The target is Pyrin domain containing 1, from Boreoeutheria, and this sequence may be one domain of it: IGRKREAILKVLENLTPEELKKFKMKLGTVPLREGFERIPRGALGQLDIVDLTDQLVASYYEDYAVEFVVAVLLDMGMLEEAAQLPRAAR

The starting binder is a nanobody (VHH), numbered sequentially along its chain: DVQLVESGGGLVQPGGSLRLSCAASGFTGRIYAMGWFRQAPGKEREFIGAINLSNGNTYYAVSEKGRFTISRDNSKNTLYLQMNSLRPEDTAVYYCAALAPTSPSGSYEDLELYWGQGTLVTVSS

None of these binders has been made or tested, so the structures and binding effects are all predictions.

Round 1 tries L111F in the binder's CDR3, and the mutation is predicted to weaken binding. Leu111 only grazes the target's Val70, Ala82, Ala83, Pro86 and Arg87. Phenylalanine rests against Pro86 and makes a backbone hydrogen bond to Arg87, while the binder's Asp110 picks up target Arg90. These added contacts don't explain the loss. The starting design remains our best so far, the incumbent.

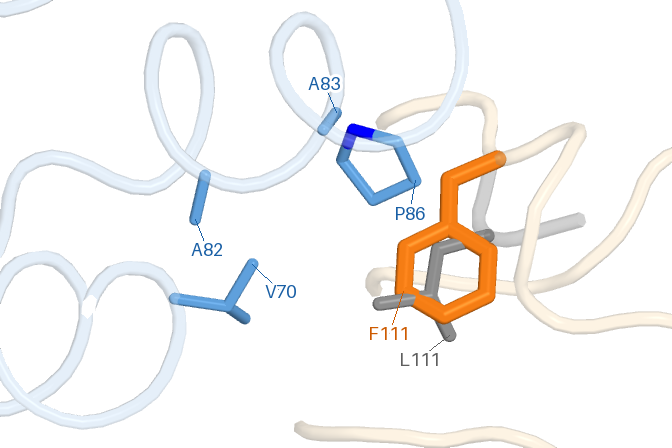
L111F is shown near target Val70, Ala82, Ala83 and Pro86, with the old side chain gray, the new one orange and the target's residues blue. Only one of the repeated predictions is pictured each time, with dashes for its possible hydrogen bonds; the text counts only contacts that most of the models share.

In round 2, N55K+Y108N is predicted to be strongly deleterious. The binder's Asn55, in CDR2, has no consistent partner, but its Tyr108, in CDR3, lies against Val66 and Glu67 on a target helix. The variant cannot be placed reliably on the target. Trading an aromatic ring for a small amide may cost that packing, though the new lysine could share the blame.

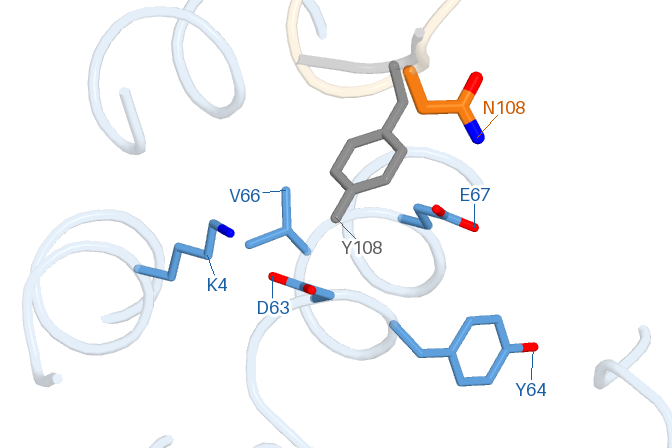
Y108N is shown with target Asp63, Tyr64, Val66 and Glu67.

Round 3 makes G35L in CDR1, and the modelled interaction gets weaker. The binder's Gly35 just brushes target Leu79, and with leucine there, no dependable binding arrangement emerges. Glycine has no side chain, so a reasonable inference is that this spot lacks room for a bulky one.

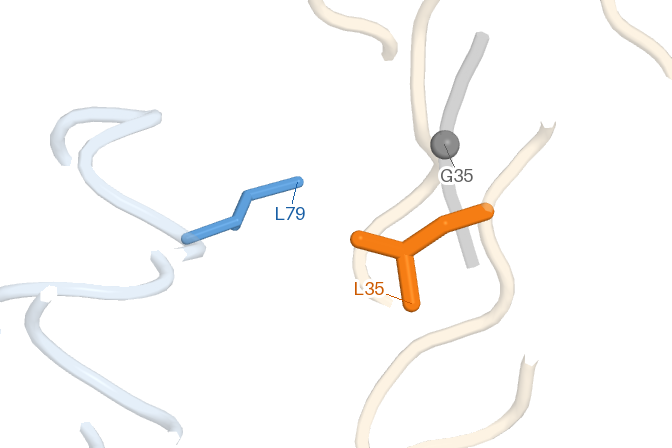
G35L is shown beside target Leu79.

With Y59H+E109D+L111I+L113V, the round 4 variant is predicted to bind much more weakly. In the incumbent, CDR2's Tyr59 leans on target Asp75 and hydrogen-bonds to it. In CDR3, Glu109 makes a backbone hydrogen bond to target Arg90, Leu111 makes only light contact, and Leu113 sits against target Leu79 and Glu80. The variant's placement is uncertain. Shrinking several contacting side chains may loosen the fit, but we can't single one out.

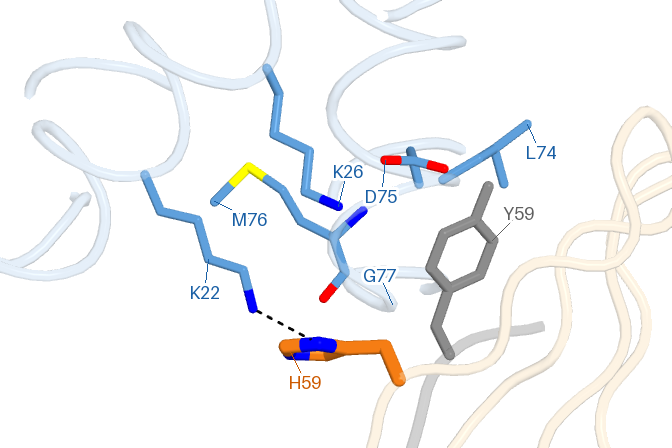
Y59H is shown with target Leu74, Asp75, Met76 and Gly77.

Round 5 brings M34F+G35M to CDR1, a pair predicted to weaken binding greatly. Both original residues lie at the fringe of target Leu79, and the variant yields no trustworthy complex. Crowding at binder position 35 would fit round 3, although the phenylalanine next door may also disturb the nanobody's core.

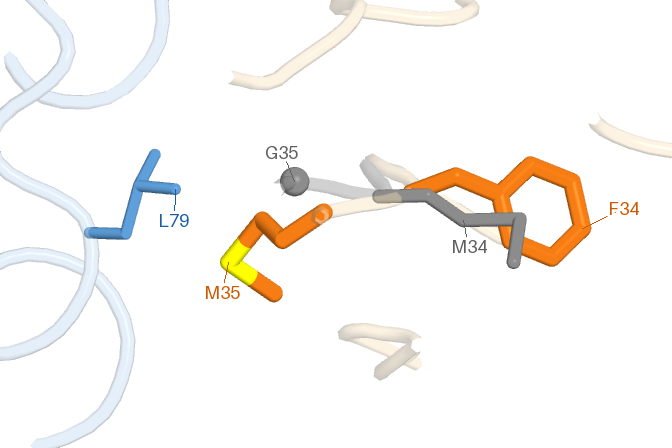
M34F+G35M is shown next to target Leu79.

Round 6 makes T102S+Y108I in CDR3, and this is predicted to be beneficial. Binder position 102 has no lasting contact before or after. At 108, tyrosine lies against target Val66 and Glu67, whereas isoleucine meets Glu67 and Val70. A branched aliphatic side chain plausibly suits that valine on the helix surface, though the serine's part can't be separated out. Both mutations go into the new incumbent.

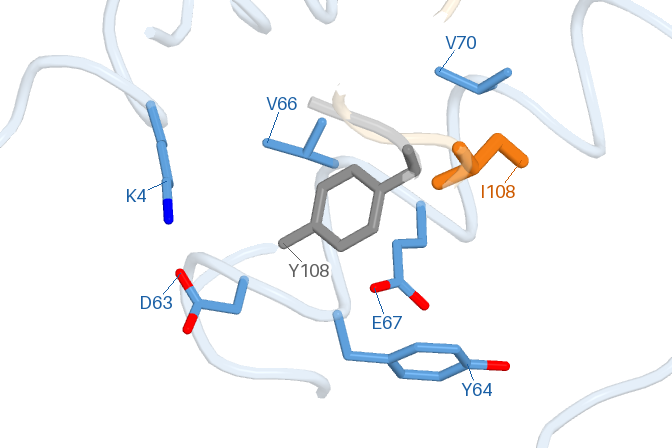
Y108I is shown with target Tyr64, Val66, Glu67 and Val70.

For round 7 we have Y32N+Y59L+I108L+E112D, and the modelled interaction gets far weaker. The incumbent's Tyr32 touches target Leu74, its Tyr59 hydrogen-bonds to target Asp75 and covers the stretch through Gly77, and its Glu112 forms salt bridges with target Arg87 and Arg90. The variant has no well-defined position. Leucine lacks tyrosine's hydroxyl and aspartate has less reach than glutamate, so lost polar contacts may contribute, alongside altered packing at binder positions 32 and 108.

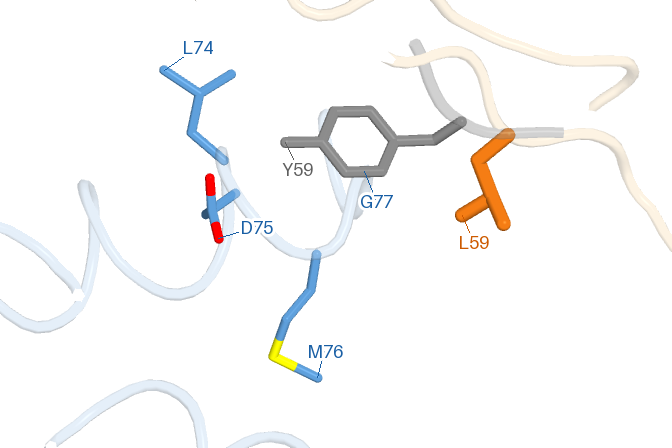
Y59L is shown against target Leu74, Asp75, Met76 and Gly77.

Round 8 combines N52R+L53W+P101S+E109D, which is predicted to be highly deleterious. In CDR2, Asn52 skims target Leu74 and Asp75, while arginine skims Ala71 instead. Binder positions 53 and 101 have no regular partner in either form, and Asp109 keeps the backbone hydrogen bond to target Arg90 while adding packing there. The contacts offer little reason for so large a loss, though CDR2 may accommodate the extra bulk poorly.

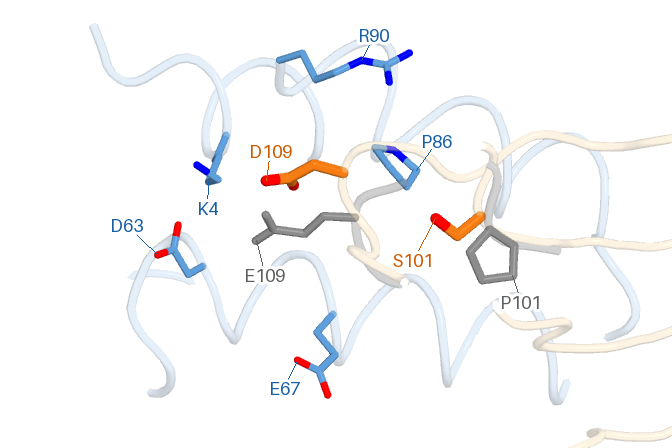
P101S+E109D is shown with target Asp63, Glu67, Pro86 and Arg90.

In round 9, A33W+A50D+Y59L+L113V is predicted to weaken binding sharply. The incumbent's Ala33, Ala50 and Leu113, one from each CDR, converge on target Leu79, while its Tyr59 holds target Asp75. No convincing complex emerges for the variant. A large ring, a charge and a shortened side chain could each spoil that hydrophobic cluster, and the tyrosine's hydroxyl disappears too.

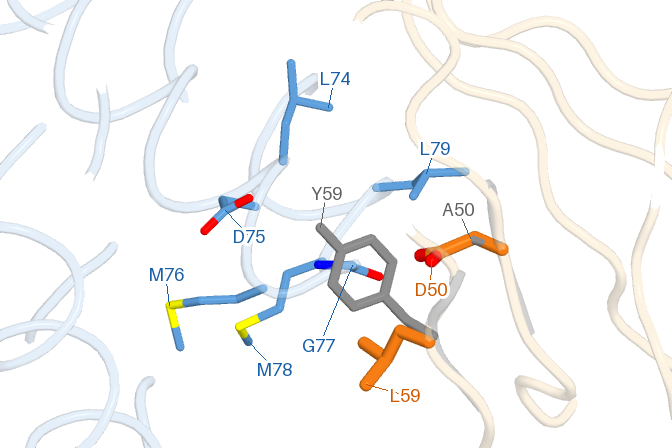
A50D+Y59L is shown near target Leu74 through Leu79, with the variant laid onto the earlier design's pose.

Round 10 tests E109D alone, and the variant is predicted to bind more weakly. The backbone hydrogen bond from this CDR3 position to target Arg90 survives, but the binder's Tyr59 loses a hydrogen bond to target Asp75. The cost of shortening the acid may therefore be indirect, and particular to this incumbent.

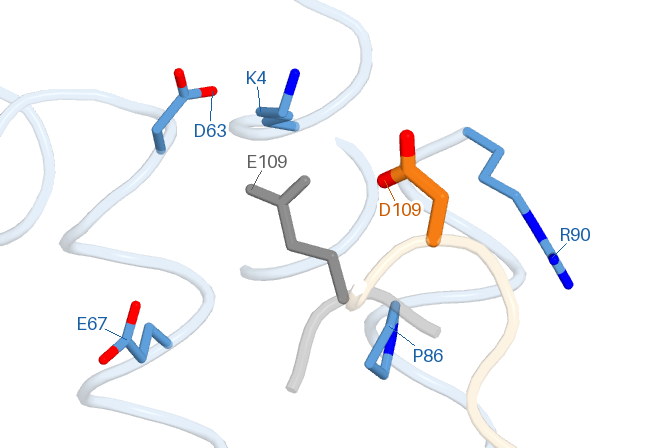
E109D is shown with target Asp63, Glu67, Pro86 and Arg90.

One position along, round 11 makes D110L, and the modelled interaction gets much weaker. Aspartate hardly reaches target Arg90, whereas leucine lies against it. Elsewhere, the binder's Ala33 moves from target Leu79 to Leu74, its Phe37 moves from target Glu80 to Leu79, its Phe47 gains target Gly77, and its Ala50 loses target Leu79. That reshuffle is hard to read, but removing a negative charge beside an arginine could outweigh the new packing.

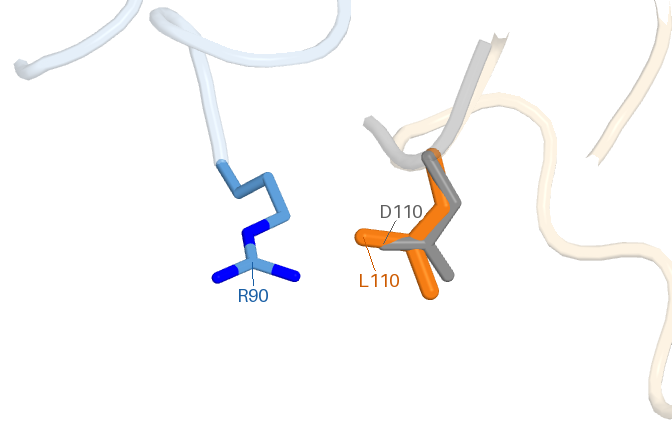
D110L is shown beside target Arg90, with the old binder laid onto the new pose.

Round 12 takes G35M by itself, and it is predicted to be severely deleterious. Glycine's glancing contact with target Leu79 gives way to a complex that can't be modelled with confidence. So methionine does harm without M34F. Flexible methionine and branched leucine both fare badly here, which supports the idea that space is tight.

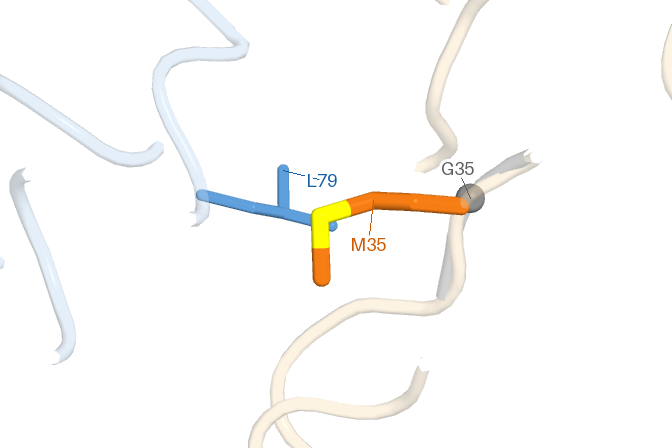
G35M is shown near target Leu79, with the variant superimposed on the earlier design's pose.

With I108R+E112Q in round 13, the nanobody is predicted to bind far more weakly. Its Arg108 trades isoleucine's packing for a salt bridge with target Glu67, but also approaches the like charge of target Arg33. Its Gln112 gives up the salt bridges to target Arg87 and Arg90, and only brushes Ala83 and Arg87. The binder also shifts on the target. The new ion pair apparently fails to repay these costs, though we can't divide the loss between the mutations.

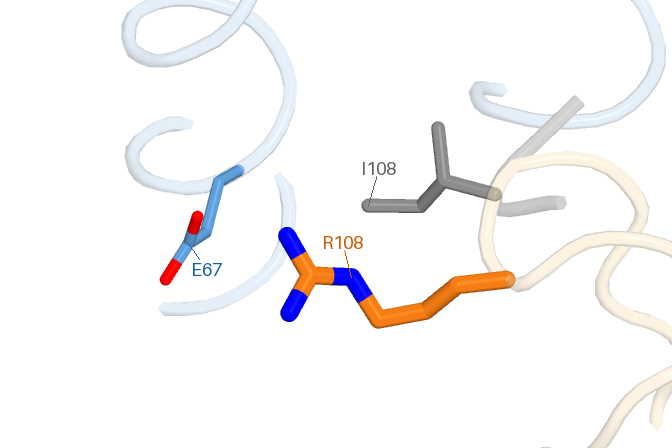
I108R is shown with target Glu67, the old binder overlaid on the new pose.

Round 14 makes N55D in CDR2, which is predicted to strengthen binding. Asn55 hydrogen-bonds to target Asp75 in the incumbent, while aspartate has no stable contact, as we might expect when acid faces acid. The binder shifts: its Tyr32 gains target Val70, its Ala33 moves from target Leu79 to Leu74, its Phe37 moves from target Glu80 to Leu79, and its Arg45 loses a salt bridge with target Glu80. The new seating may suit the hydrophobic surface better, but some of these moves also accompany losses, so the explanation is incomplete. N55D is carried forward.

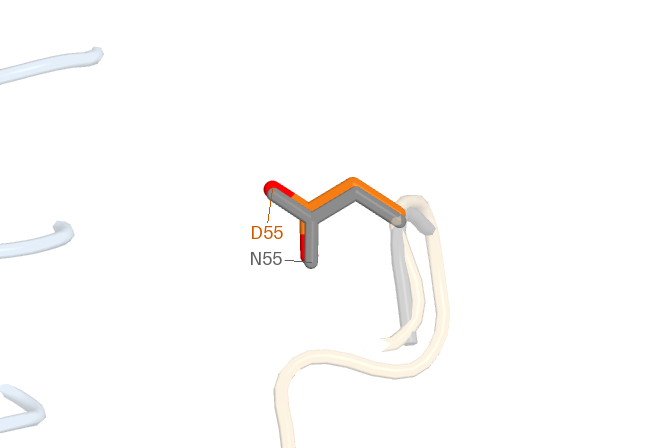
N55D is shown with the old binder laid onto the new pose and no target residue close enough to draw.

In round 15, A50K+Y59N+I108M+E109I is predicted to weaken binding substantially. The binder repositions, and its Lys50 hydrogen-bonds to the backbone of target Leu74 while lying along Gly77 and Leu79. Its Asn59, however, keeps only faint contact where tyrosine rests on target Leu74 and Asp75. In CDR3, position 108 leaves target Pro86 for Val70 and Ala71, and position 109 leaves target Pro86 and Arg90 for Glu67, giving up a salt bridge and a backbone hydrogen bond. Together, the losses seem to outweigh the gains.

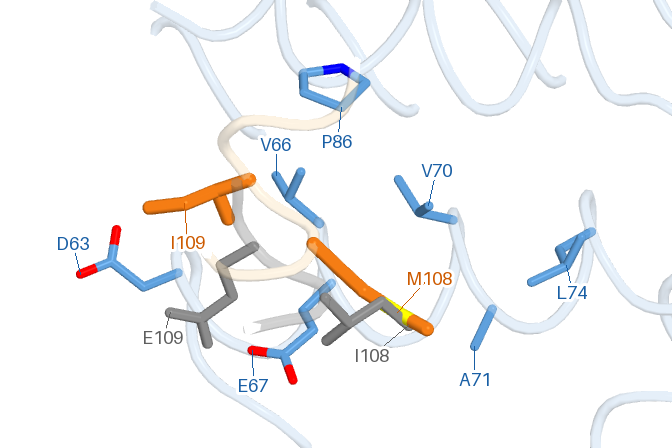
I108M+E109I is shown with target Glu67, Val70, Ala71 and Pro86, the old binder superimposed on the new pose.

Round 16 introduces R30S+A100L+P101S+E109D, and this variant is predicted to bind more tightly. Binder positions 30, in CDR1, and 100 and 101, in CDR3, make no sustained contact either way. Asp109 still touches target Arg90 but loses glutamate's polar bonds to it and the contact with target Pro86, while the binder's Ile108 gains target Glu67. The contacts don't readily explain the gain. Since E109D alone is predicted to be deleterious in round 10, context seems to matter, perhaps through the shape of CDR3. This variant becomes the incumbent.

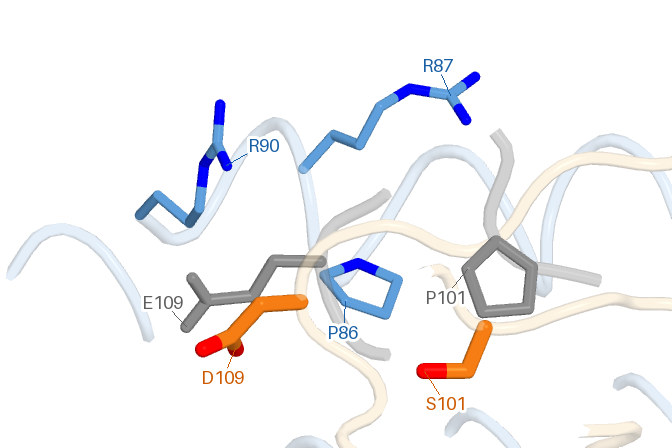
P101S+E109D is shown near target Pro86, Arg87 and Arg90.

Round 17 tries I108R+D109A, and the modelled interaction gets weaker. The binder's Arg108 preserves isoleucine's contacts with target Glu67 and Pro86 and adds a salt bridge to Glu67. Its Ala109 still touches target Arg90, now without a negative charge. Making CDR3 more positive near the target's Arg87 and Arg90 may be the cost, a reading that also fits rounds 11 and 13.

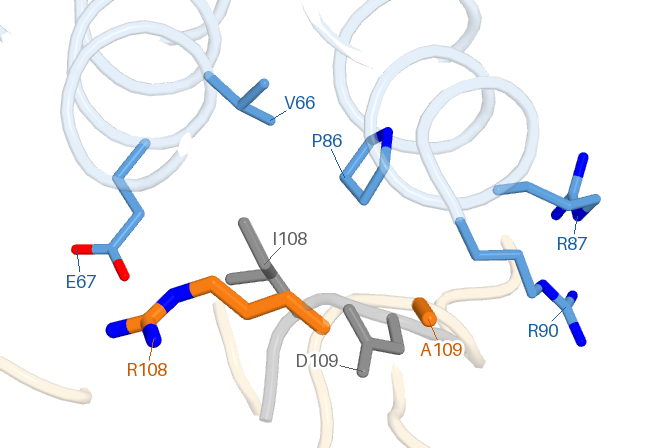
I108R+D109A is shown with target Glu67, Pro86, Arg87 and Arg90.

In round 18, Y32F+N52Y+D110F+L113F is predicted to be strongly deleterious. The incumbent's Asn52 fits against target Leu74, and its Leu113 against target Leu79 and Glu80, while its Tyr32 and Asp110 make only marginal contact. The variant finds no reliable seat. Aromatic rings may be too large at binder positions 52 and 113, and an acid near target Arg90 is lost again, but these effects are entangled.

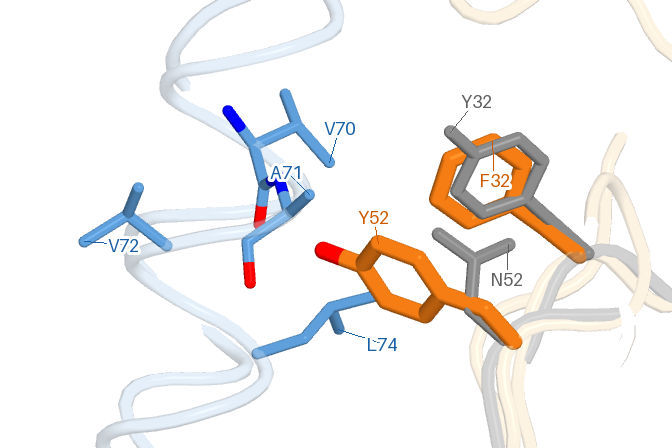
Y32F+N52Y is shown near target Val70, Ala71, Val72 and Leu74, with the variant laid onto the earlier design's pose.

Round 19 makes N52D+L111W, and the variant is predicted to bind much more weakly. The binder's Asp52 stays on target Leu74 and adds a salt bridge with target Arg87, and its Leu99 gains target Ala83. Its Trp111 also touches Ala83, as leucine does, but loses the backbone hydrogen bond to Arg87. Taken with round 1, this suggests that large rings suit position 111 poorly, although the new charge beside Leu74 could also be costly.

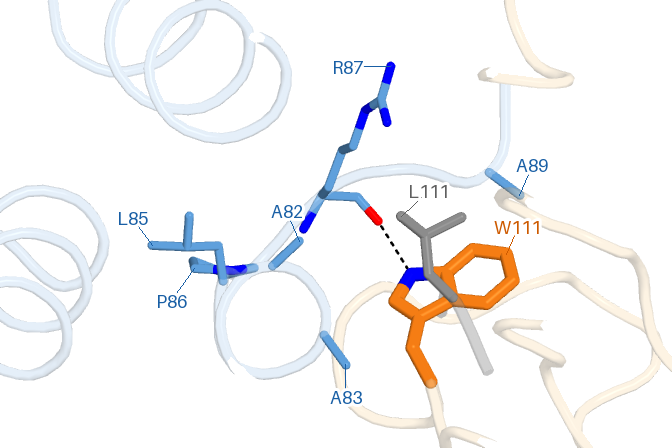
L111W is shown with target Ala82, Ala83, Pro86 and Arg87.

The best design overall is therefore the incumbent from round 16. It carries R30S+N55D+A100L+P101S+T102S+Y108I+E109D, has a confidently modelled interface, and is predicted to bind far more tightly than the starting nanobody.

Here is its sequence: DVQLVESGGGLVQPGGSLRLSCAASGFTGSIYAMGWFRQAPGKEREFIGAINLSDGNTYYAVSEKGRFTISRDNSKNTLYLQMNSLRPEDTAVYYCAALLSSSPSGSIDDLELYWGQGTLVTVSS

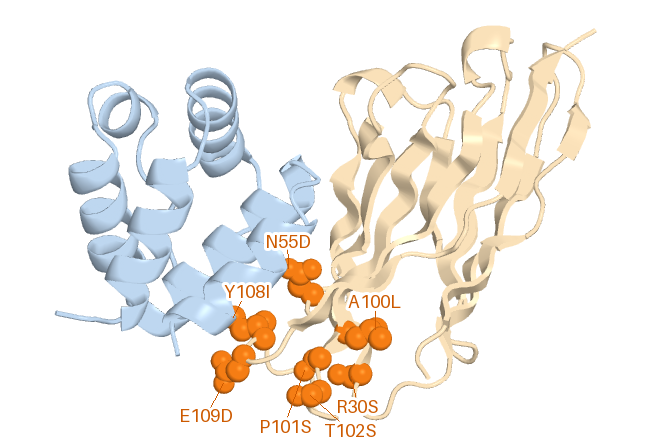
The whole final complex is shown with the target pale blue, the binder pale orange and the side chains that differ from the start as orange spheres.

So what does this target want from a binder? The predictions favor close, largely hydrophobic packing around its Leu74 and Leu79. The binder's Ala33, Asn52 and Tyr59 meet Leu74, and its Phe37, Leu99 and Leu113 surround Leu79. Framework Phe47 covers target Asp75 through Gly77, while the binder's Asn57 and Tyr59 reach target Pro31 and Val30. The preferred designs keep tyrosine at 59, leucine at 113 and compact residues at 33, 50 and 52, although replacements there appear only in combinations.

Along CDR3, the predictions favor aliphatic side chains beside acidic ones. The binder's Ile108 lies against target Glu67 and Pro86, its Leu111 rests on target Ala83 with a backbone hydrogen bond to Arg87, and it keeps acids at 109, 110 and 112, in the stretch facing the target's Arg87 and Arg90. Aspartate is also favored at binder position 55, despite having no steady partner.

The things to avoid, on these predictions, are bulk in place of the binder's Gly35, aromatic rings at 111, and a loss of negative charge from CDR3. An added salt bridge or packing contact is not enough to recommend a mutation, because several variants gain one and are still predicted to bind more weakly.